The target was small ribosomal subunit protein bS16 from Candidatus Woesebacteria.

Target sequence: MVTIRLSRYGSKNSLFYRIVVVEKKRKQGGKPLDVIGFWNPTNDQKELKLDKLKSWVEKGASVTKAVEALVQKK

Starting antibody Fv, numbered sequentially along each chain: VH: QVQLQESGPGLVAPSQSLSITCTVSGFSLTTFIVNWVRQPPGKGLEWLGMIWTDGSTDYNSALKSRLSISKDNSKSQVFLKMNSLHTDDTARYYCARYIFYVFDYWGQGTTLTVSS VL: DIVLTQSPASLSASVGETVTITCRASGNVGTQLAWYQQKQGKSPQLLVYSASSLLDGVPSRFSGSGSGTQYSLKINSLQPEDFGSYYCQHDSDDPVTFGGGTKLEIK

The predicted pose of the binder on its target:
Amino acid sequence: MVTIRLSRYGSKNSLFYRIVVVEKKRKQGGKPLDVIGFWNPTNDQKELKLDKLKSWVEKGASVTKAVEALVQKK
Amino acid sequence: QVQLQESGPGLVAPSQSLSITCTVSGFSLTTFIVNWVRQPPGKGLEWLGMIWTDGSTDYNSALKSRLSISKDNSKSQVFLKMNSLHTDDTARYYCARYIFYVFDYWGQGTTLTVSS
Amino acid sequence: DIVLTQSPASLSASVGETVTITCRASGNVGTQLAWYQQKQGKSPQLLVYSASSLLDGVPSRFSGSGSGTQYSLKINSLQPEDFGSYYCQHDSDDPVTFGGGTKLEIK
Repeated sequence: MVTIRLSRYGSKNSLFYRIVVVEKKRKQGGKPLDVIGFWNPTNDQKELKLDKLKSWVEKGASVTKAVEALVQKK
Repeated sequence: QVQLQESGPGLVAPSQSLSITCTVSGFSLTTFIVNWVRQPPGKGLEWLGMIWTDGSTDYNSALKSRLSISKDNSKSQVFLKMNSLHTDDTARYYCARYIFYVFDYWGQGTTLTVSS
Repeated sequence: DIVLTQSPASLSASVGETVTITCRASGNVGTQLAWYQQKQGKSPQLLVYSASSLLDGVPSRFSGSGSGTQYSLKINSLQPEDFGSYYCQHDSDDPVTFGGGTKLEIK
């Protein structure tokens, strides 16, 4: 089962998120299957590789509510 | 495969109401926002409105008094209604999927002619 | 509402030429600017998103650029299939709007 979710990245004092594709069966220590974007909530700076998002969703990846909010305007 | 397909009446008399259905497949209306866009013959694109995943709507302010957008998530259908039609409402009507500030998939459109 | 003004409104060019279409926004839209191609009788198709990111499958002869209020779509070495209409579109904090369009015709 493949999920697209936010993954915290950077230091304690620098809040950054990567938008990652992960396999839910793999619990720990696993690398993401893909990194498709980022979000800096401090300045609401965000990037997304739209073709990667579309490709993973077409393959059956689920999208968390947090990622949904980023890609649907907010 | 993501698809959107519009269906409507084709020809409608002035002052009557329009109802167009957008049937979607390959994605869920609980996850993605759908927009309506029209194009009069030989003219540009005009955004009409959108329906959010939670069912709330936003409309083009110039047309808001005549527009209503709704959906049925279980049937994968989005509905556009427009009242008090004028000949100026003659156009091709599209539904399109919204993602990350853009419209990545469009239906083929359905032509509405408003004529007596 | 933010108004998008495209220039030129129409353009004649020959195969092999390079053309540039511009889109000017009445307010800052940042990187939230897209470009669509519409061939005669067809639906619009997304070419560029986030001002400069090409969708997969779009030929590399297309490029988008710009930020703030000034944006361009450049088409290098025009091909016969590139003729049609082009639209810019934004979705910033204001409602979605499209530019008036640029019709690209064969000379």

All structures and binding effects described here were predicted by computation, and none was measured.

The first mutant carried VH S56->D, and predicted binding was essentially unchanged. Neither serine nor aspartate made a lasting contact with the target from this CDR-H2 position. The added negative charge apparently found no partner, and the starting design remained the parent.

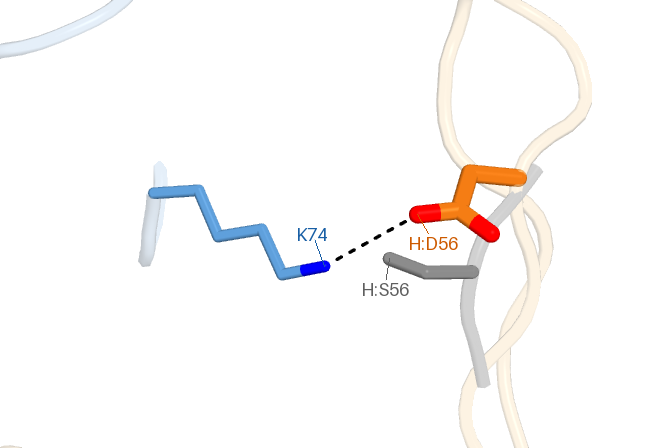
VH S56->D is shown near target K74, with the old side chain in gray, the new one in orange and the target in blue. Here and below, any dashes link polar atoms that lie close in one sampled model; the text goes by what most predictions agree on, which may be fewer bonds.

With VH I99->W, predicted binding was reduced. In the parent, this CDR-H3 isoleucine rested against L50 and L53, nonpolar residues on a target helix. The tryptophan mutant could not be placed reliably on the target, so its contacts were unknown. The large, rigid indole may have been too bulky for a spot that suited a compact aliphatic group.

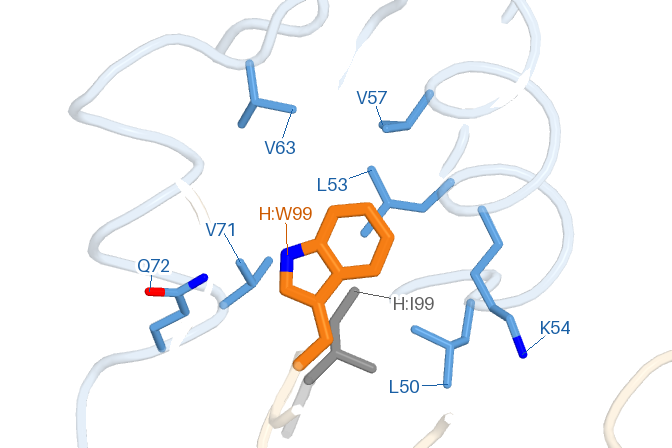
VH I99->W is shown with target residues including L50, L53 and V71.

VH T31->K together with VL P95->S outperformed the parent in silico by a wide margin. In CDR-H1, K31 only grazed target E68 and Q72, as threonine had, though it put a positive charge near the glutamate. In CDR-L3, S95 came into light contact with target K73, where proline had made no stable contact, and nearby VL D93 gained a backbone hydrogen bond to that lysine. Removing proline's constraint may have let the loop adjust, but neither substitution was tested alone, so the credit could not be divided. Both were carried forward in the new parent.

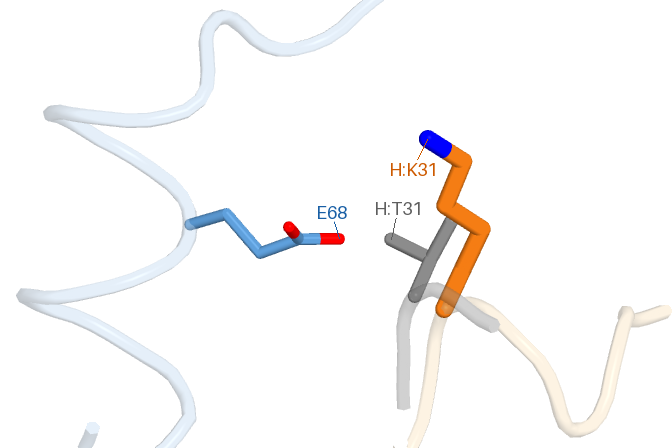
VH T31->K is shown with target E68.

The combination of VH F32->Y and VH Y98->F underperformed the parent in silico. In CDR-H1, F32 had brushed target Q72, and Y32 brushed V57 as well. In CDR-H3, F98 kept the hydrogen bond from its backbone to target Q72 but lost the tyrosine's close fit against Q72 and K73. That loss made position 98 the likelier cause, although the pair alone could not establish it. The parent was kept.

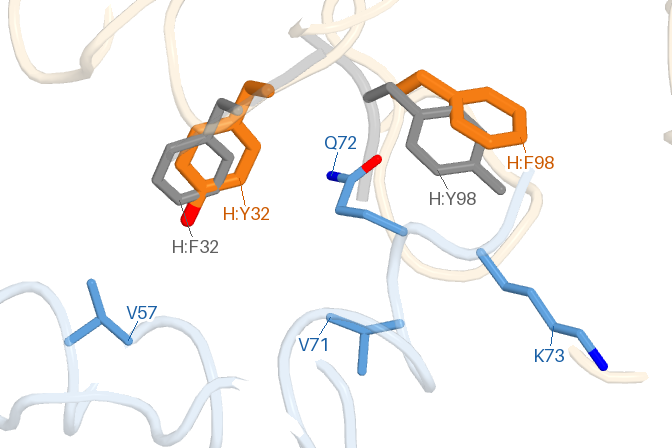
VH F32->Y and VH Y98->F are shown with target V57, V71, Q72 and K73.

Predicted binding was sharply reduced by VH Y98->R. Arginine hydrogen-bonded to the backbone of target Q72, replacing tyrosine's own backbone bond and its packing against Q72 and K73. The backbone bond from VH I33 to Q72 disappeared, as did the salt bridge between VL D91 and K73. A new bond from VL Y49 to the backbone of target L48 did not compensate. A flexible, positively charged side chain was probably a poor replacement for a ring beside a target lysine.

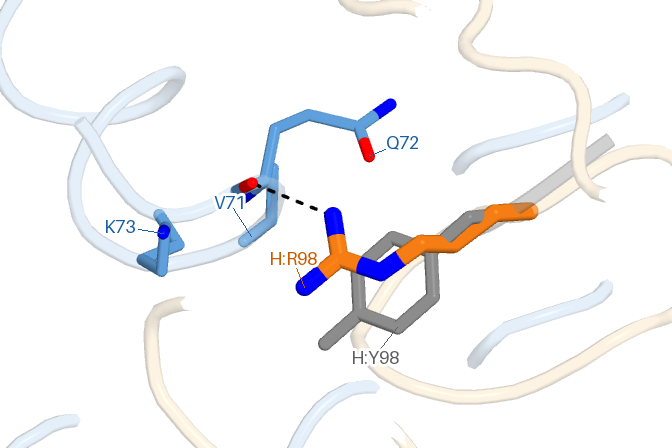
VH Y98->R is shown with target V71, Q72 and K73.

VH F32->L also fell far short of the parent in silico. Leucine, like phenylalanine, made only glancing contact with target Q72. However, its neighbor VH I33 lost its backbone hydrogen bond to Q72, while VH Y101 gained a bond to the backbone of target L70. The aromatic ring may have mattered mainly for holding CDR-H1 in shape, which would explain how a residue with so little direct contact could have so large an effect.

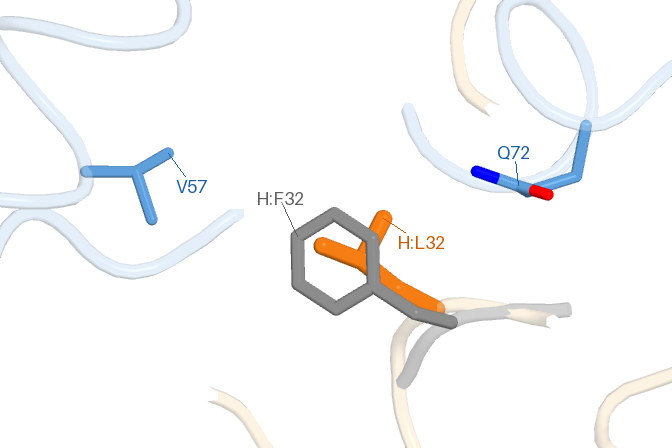
VH F32->L is shown with target V57 and Q72.

For VH Y98->L, predicted binding was greatly reduced. The parent's tyrosine had lain against target Q72 and K73, with its backbone bonded to Q72, whereas the leucine mutant yielded no dependable model of the complex. No new contacts could be read, but the result suggested that a nonpolar side chain was not enough here.

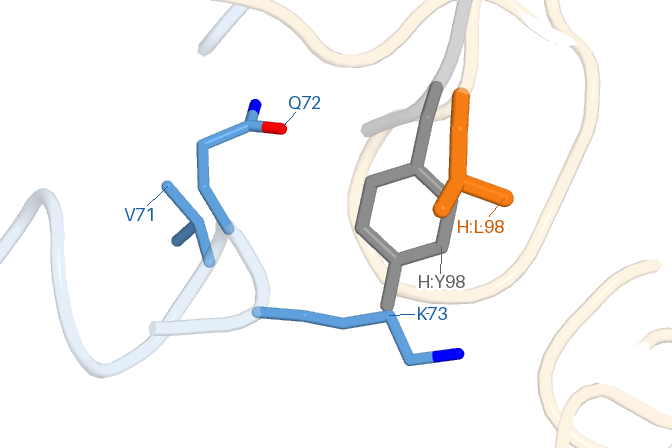
VH Y98->L is shown with target V71, Q72 and K73.

The VH F100->L mutant underperformed badly in silico. This CDR-H3 phenylalanine had nestled against target K46, L48 and V71. Leucine retained K46, L48 and the backbone-to-backbone hydrogen bond with V71, but its packing shifted from V71 to L50. VH I99 picked up contact with V71, and VH K31 with target E68, without rescuing the design. The broad ring probably filled the space between the target's strand and the helix bearing V71 better than leucine could.

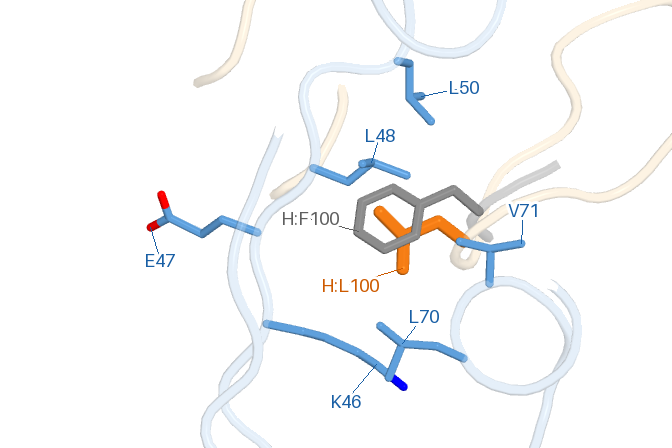
VH F100->L is shown with target K46, E47, L48, L50, L70 and V71.

When VH Y98->L was paired with VL L55->I, predicted binding was again much reduced. In the parent, Y98 engaged target Q72 and K73, and L55 in CDR-L2 leaned on target D51. The mutant's position on the target was too uncertain to assign contacts to either replacement. Since Y98->L had behaved this way alone, the pair showed only that isoleucine at VL 55 could not rescue it.

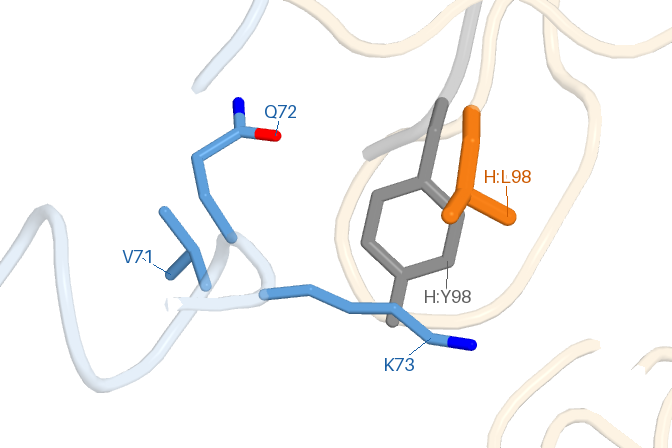
VH Y98->L is shown with target V71, Q72 and K73.

VH Y105->F reduced predicted binding. This CDR-H3 tyrosine had lain along target K54 and hydrogen-bonded to E58 on the same helix. Phenylalanine, lacking the hydroxyl, lost the bond and only skimmed K54. The hydroxyl may have both supplied a polar contact and held the ring against the lysine.

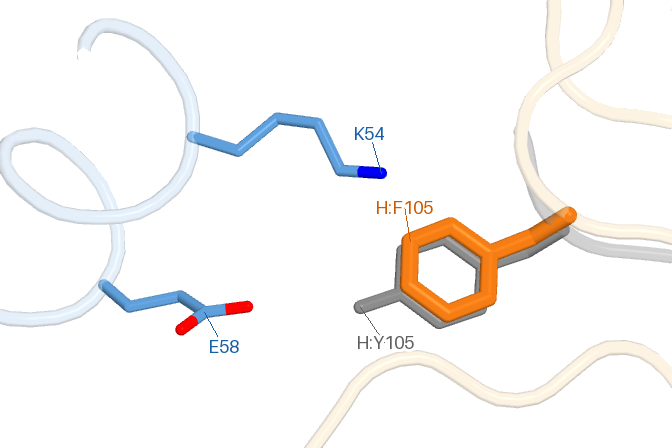
VH Y105->F is shown with target K54 and E58.

A large drop in predicted binding followed VH R97->L. The arginine, at the base of CDR-H3, had made only marginal contact with target K54, and the leucine mutant gave no trustworthy binding arrangement. Direct contacts did not explain the loss. Arginine at this point in an antibody often supports the conformation of CDR-H3, and it may have done so here.

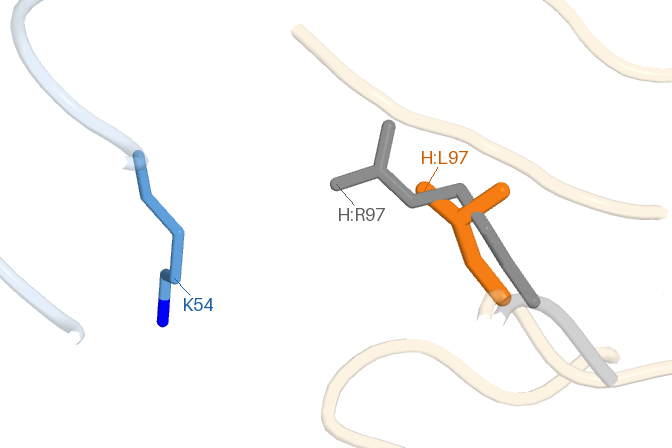
VH R97->L is shown with target K54.

VH Y105->T underperformed the parent in silico. Threonine made no persistent contact with the target, giving up both the packing against K54 and the hydrogen bond to E58. It has a hydroxyl, but on a much shorter side chain. Read alongside the phenylalanine mutant, this suggested that the position needed the ring's reach and the hydroxyl together.

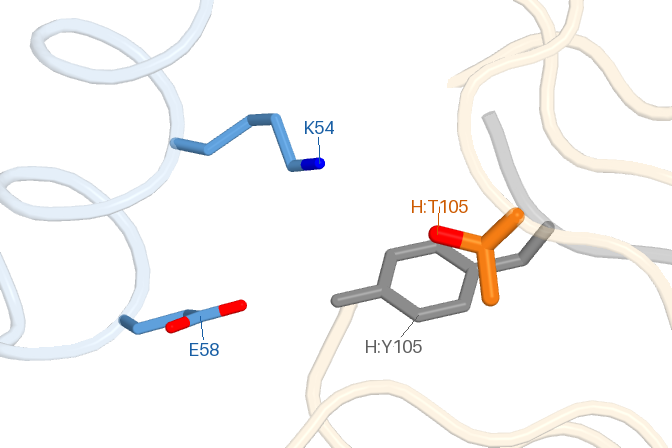
VH Y105->T is shown with target K54 and E58.

With VH F32->Y on its own, predicted binding was improved, and this mutant became the parent. Tyrosine kept phenylalanine's faint contact with target Q72 and added another with V57. Those contacts hardly explained the gain, though retaining a ring fitted the structural role inferred from the leucine mutant. The result also pointed to Y98->F as the harmful member of the earlier pair, where it had evidently masked a useful substitution.

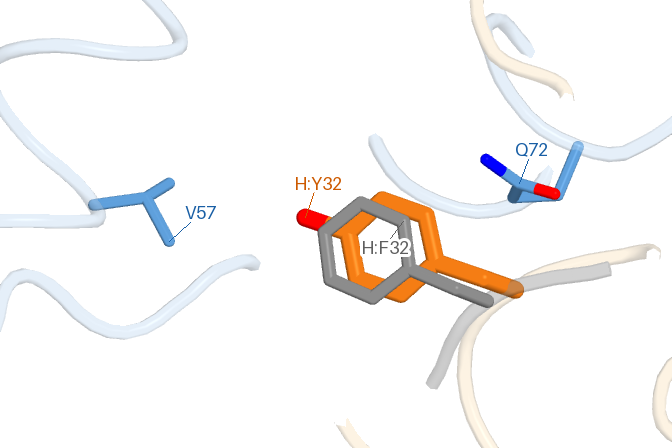
VH F32->Y is shown with target V57 and Q72.

VH Y98->H markedly underperformed this parent in silico. Here the tyrosine had packed against target Q72 and bonded to it through its backbone, whereas histidine contacted K73 instead. VH I33 lost both its hydrogen bond and its packing with Q72, and VH I99 lost contact with target L53. A smaller polar ring was therefore no substitute. Tyrosine's full size and hydroxyl seemed to help keep Q72 seated against the heavy chain.

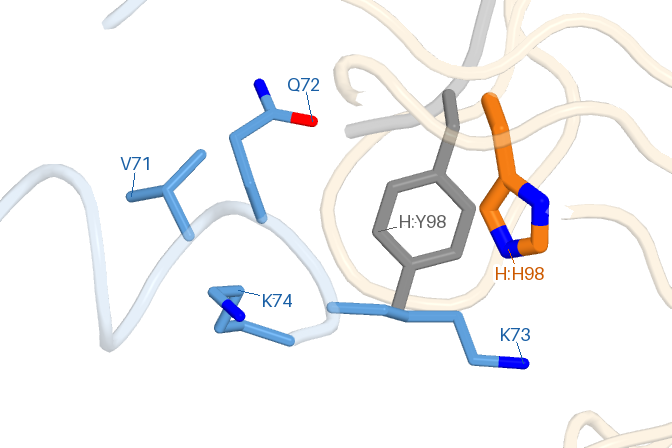
VH Y98->H is shown with target V71, Q72, K73 and K74.

The VH W52->Y mutant outperformed the parent in silico and replaced it. Both tryptophan and tyrosine at this CDR-H2 position lay against K73 and K74, the target's terminal lysines, so the contacts did not reveal the reason. Aromatic rings generally pair well with lysine's hydrocarbon chain and positive charge, and the smaller ring with its hydroxyl may have fitted this polar tail more comfortably.

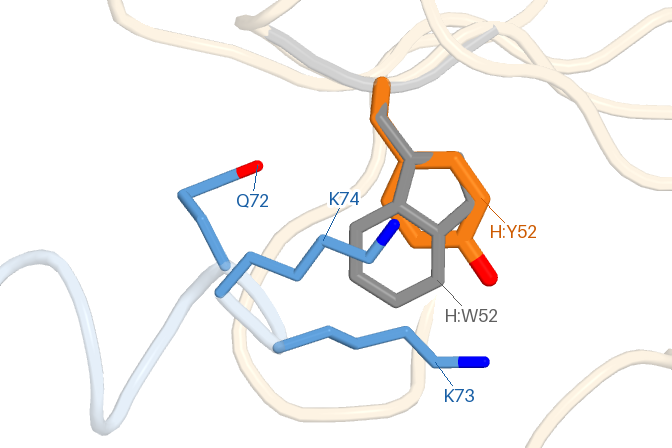
VH W52->Y is shown with target Q72, K73 and K74.

VL L55->I, tested alone, left predicted binding about the same. Leucine made only light contact with target L50 and D51 in this parent, and isoleucine did likewise. This peripheral position apparently tolerated either shape, and the substitution was not carried forward.

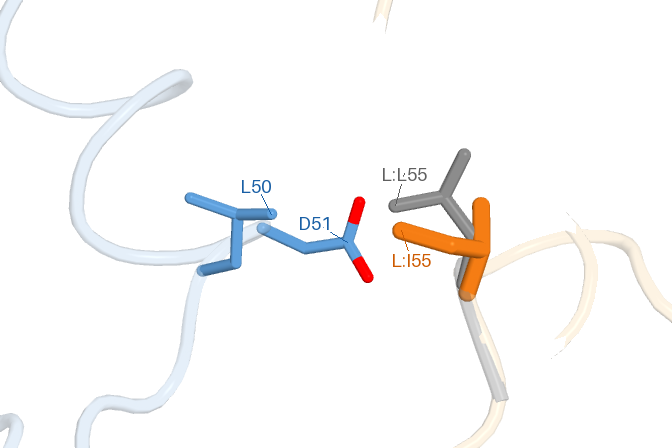
VL L55->I is shown with target L50 and D51.

The best design overall carried VH T31->K, F32->Y and W52->Y together with VL P95->S. It far outperformed the starting design in silico, and its interface was modelled with confidence.

Final sequence: VH: QVQLQESGPGLVAPSQSLSITCTVSGFSLTKYIVNWVRQPPGKGLEWLGMIYTDGSTDYNSALKSRLSISKDNSKSQVFLKMNSLHTDDTARYYCARYIFYVFDYWGQGTTLTVSS VL: DIVLTQSPASLSASVGETVTITCRASGNVGTQLAWYQQKQGKSPQLLVYSASSLLDGVPSRFSGSGSGTQYSLKINSLQPEDFGSYYCQHDSDDSVTFGGGTKLEIK

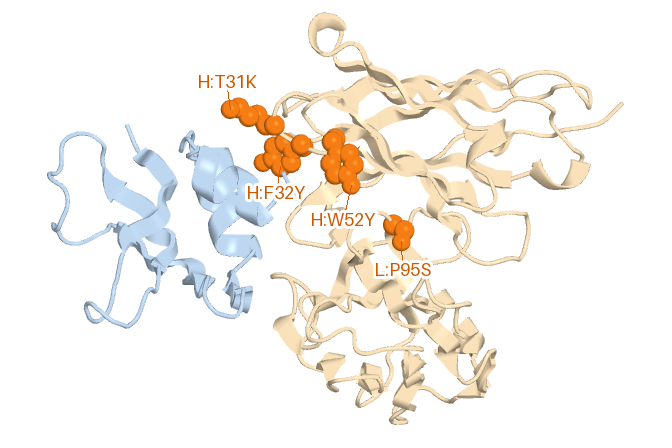
The whole final complex is shown with the target in pale blue, the binder in pale orange and the side chains that differ from the start as orange spheres.

The predictions favored a binder that gripped the target's tail, Q72 to K74, while covering the nonpolar patch beside it. In the final model, Q72 was held by the backbones of VH I33 and Y98, and Y98 and Y52 laid their rings along the tail. Target K73 formed a salt bridge with VL D91 and hydrogen bonds with the backbones of VL S92 and D93, while K74 bonded to VH S56. Tyrosine was preferred at VH 98 over every alternative tried, and at VH 52 over tryptophan.

On the nonpolar patch, the models favored compact isoleucine at VH 99 against target L50 and L53, and phenylalanine at VH 100 against K46, E47, L48 and V71, with VL Y49 also covering L50. Complementary charges flanked this core, with VH K31 paired to target E68 and VH D104 to K54, although neither salt bridge was tested in isolation. Tyrosine was also favored at VH 105 alongside K54, even though its bond to E58 was absent from the final model. VH Y32 and R97 mattered despite little direct contact, probably by supporting their loops.

The predictions argued against replacing VH Y98 or Y105, crowding VH 99 with tryptophan, or putting leucine at VH 32, 97 or 100. The substitutions tried at VH 56 and VL 55 made little difference. Overall, the modelled target favored aromatic rings along its lysines, well-fitted nonpolar side chains on its leucines and V71, and loops that kept their backbone hydrogen bonds to Q72.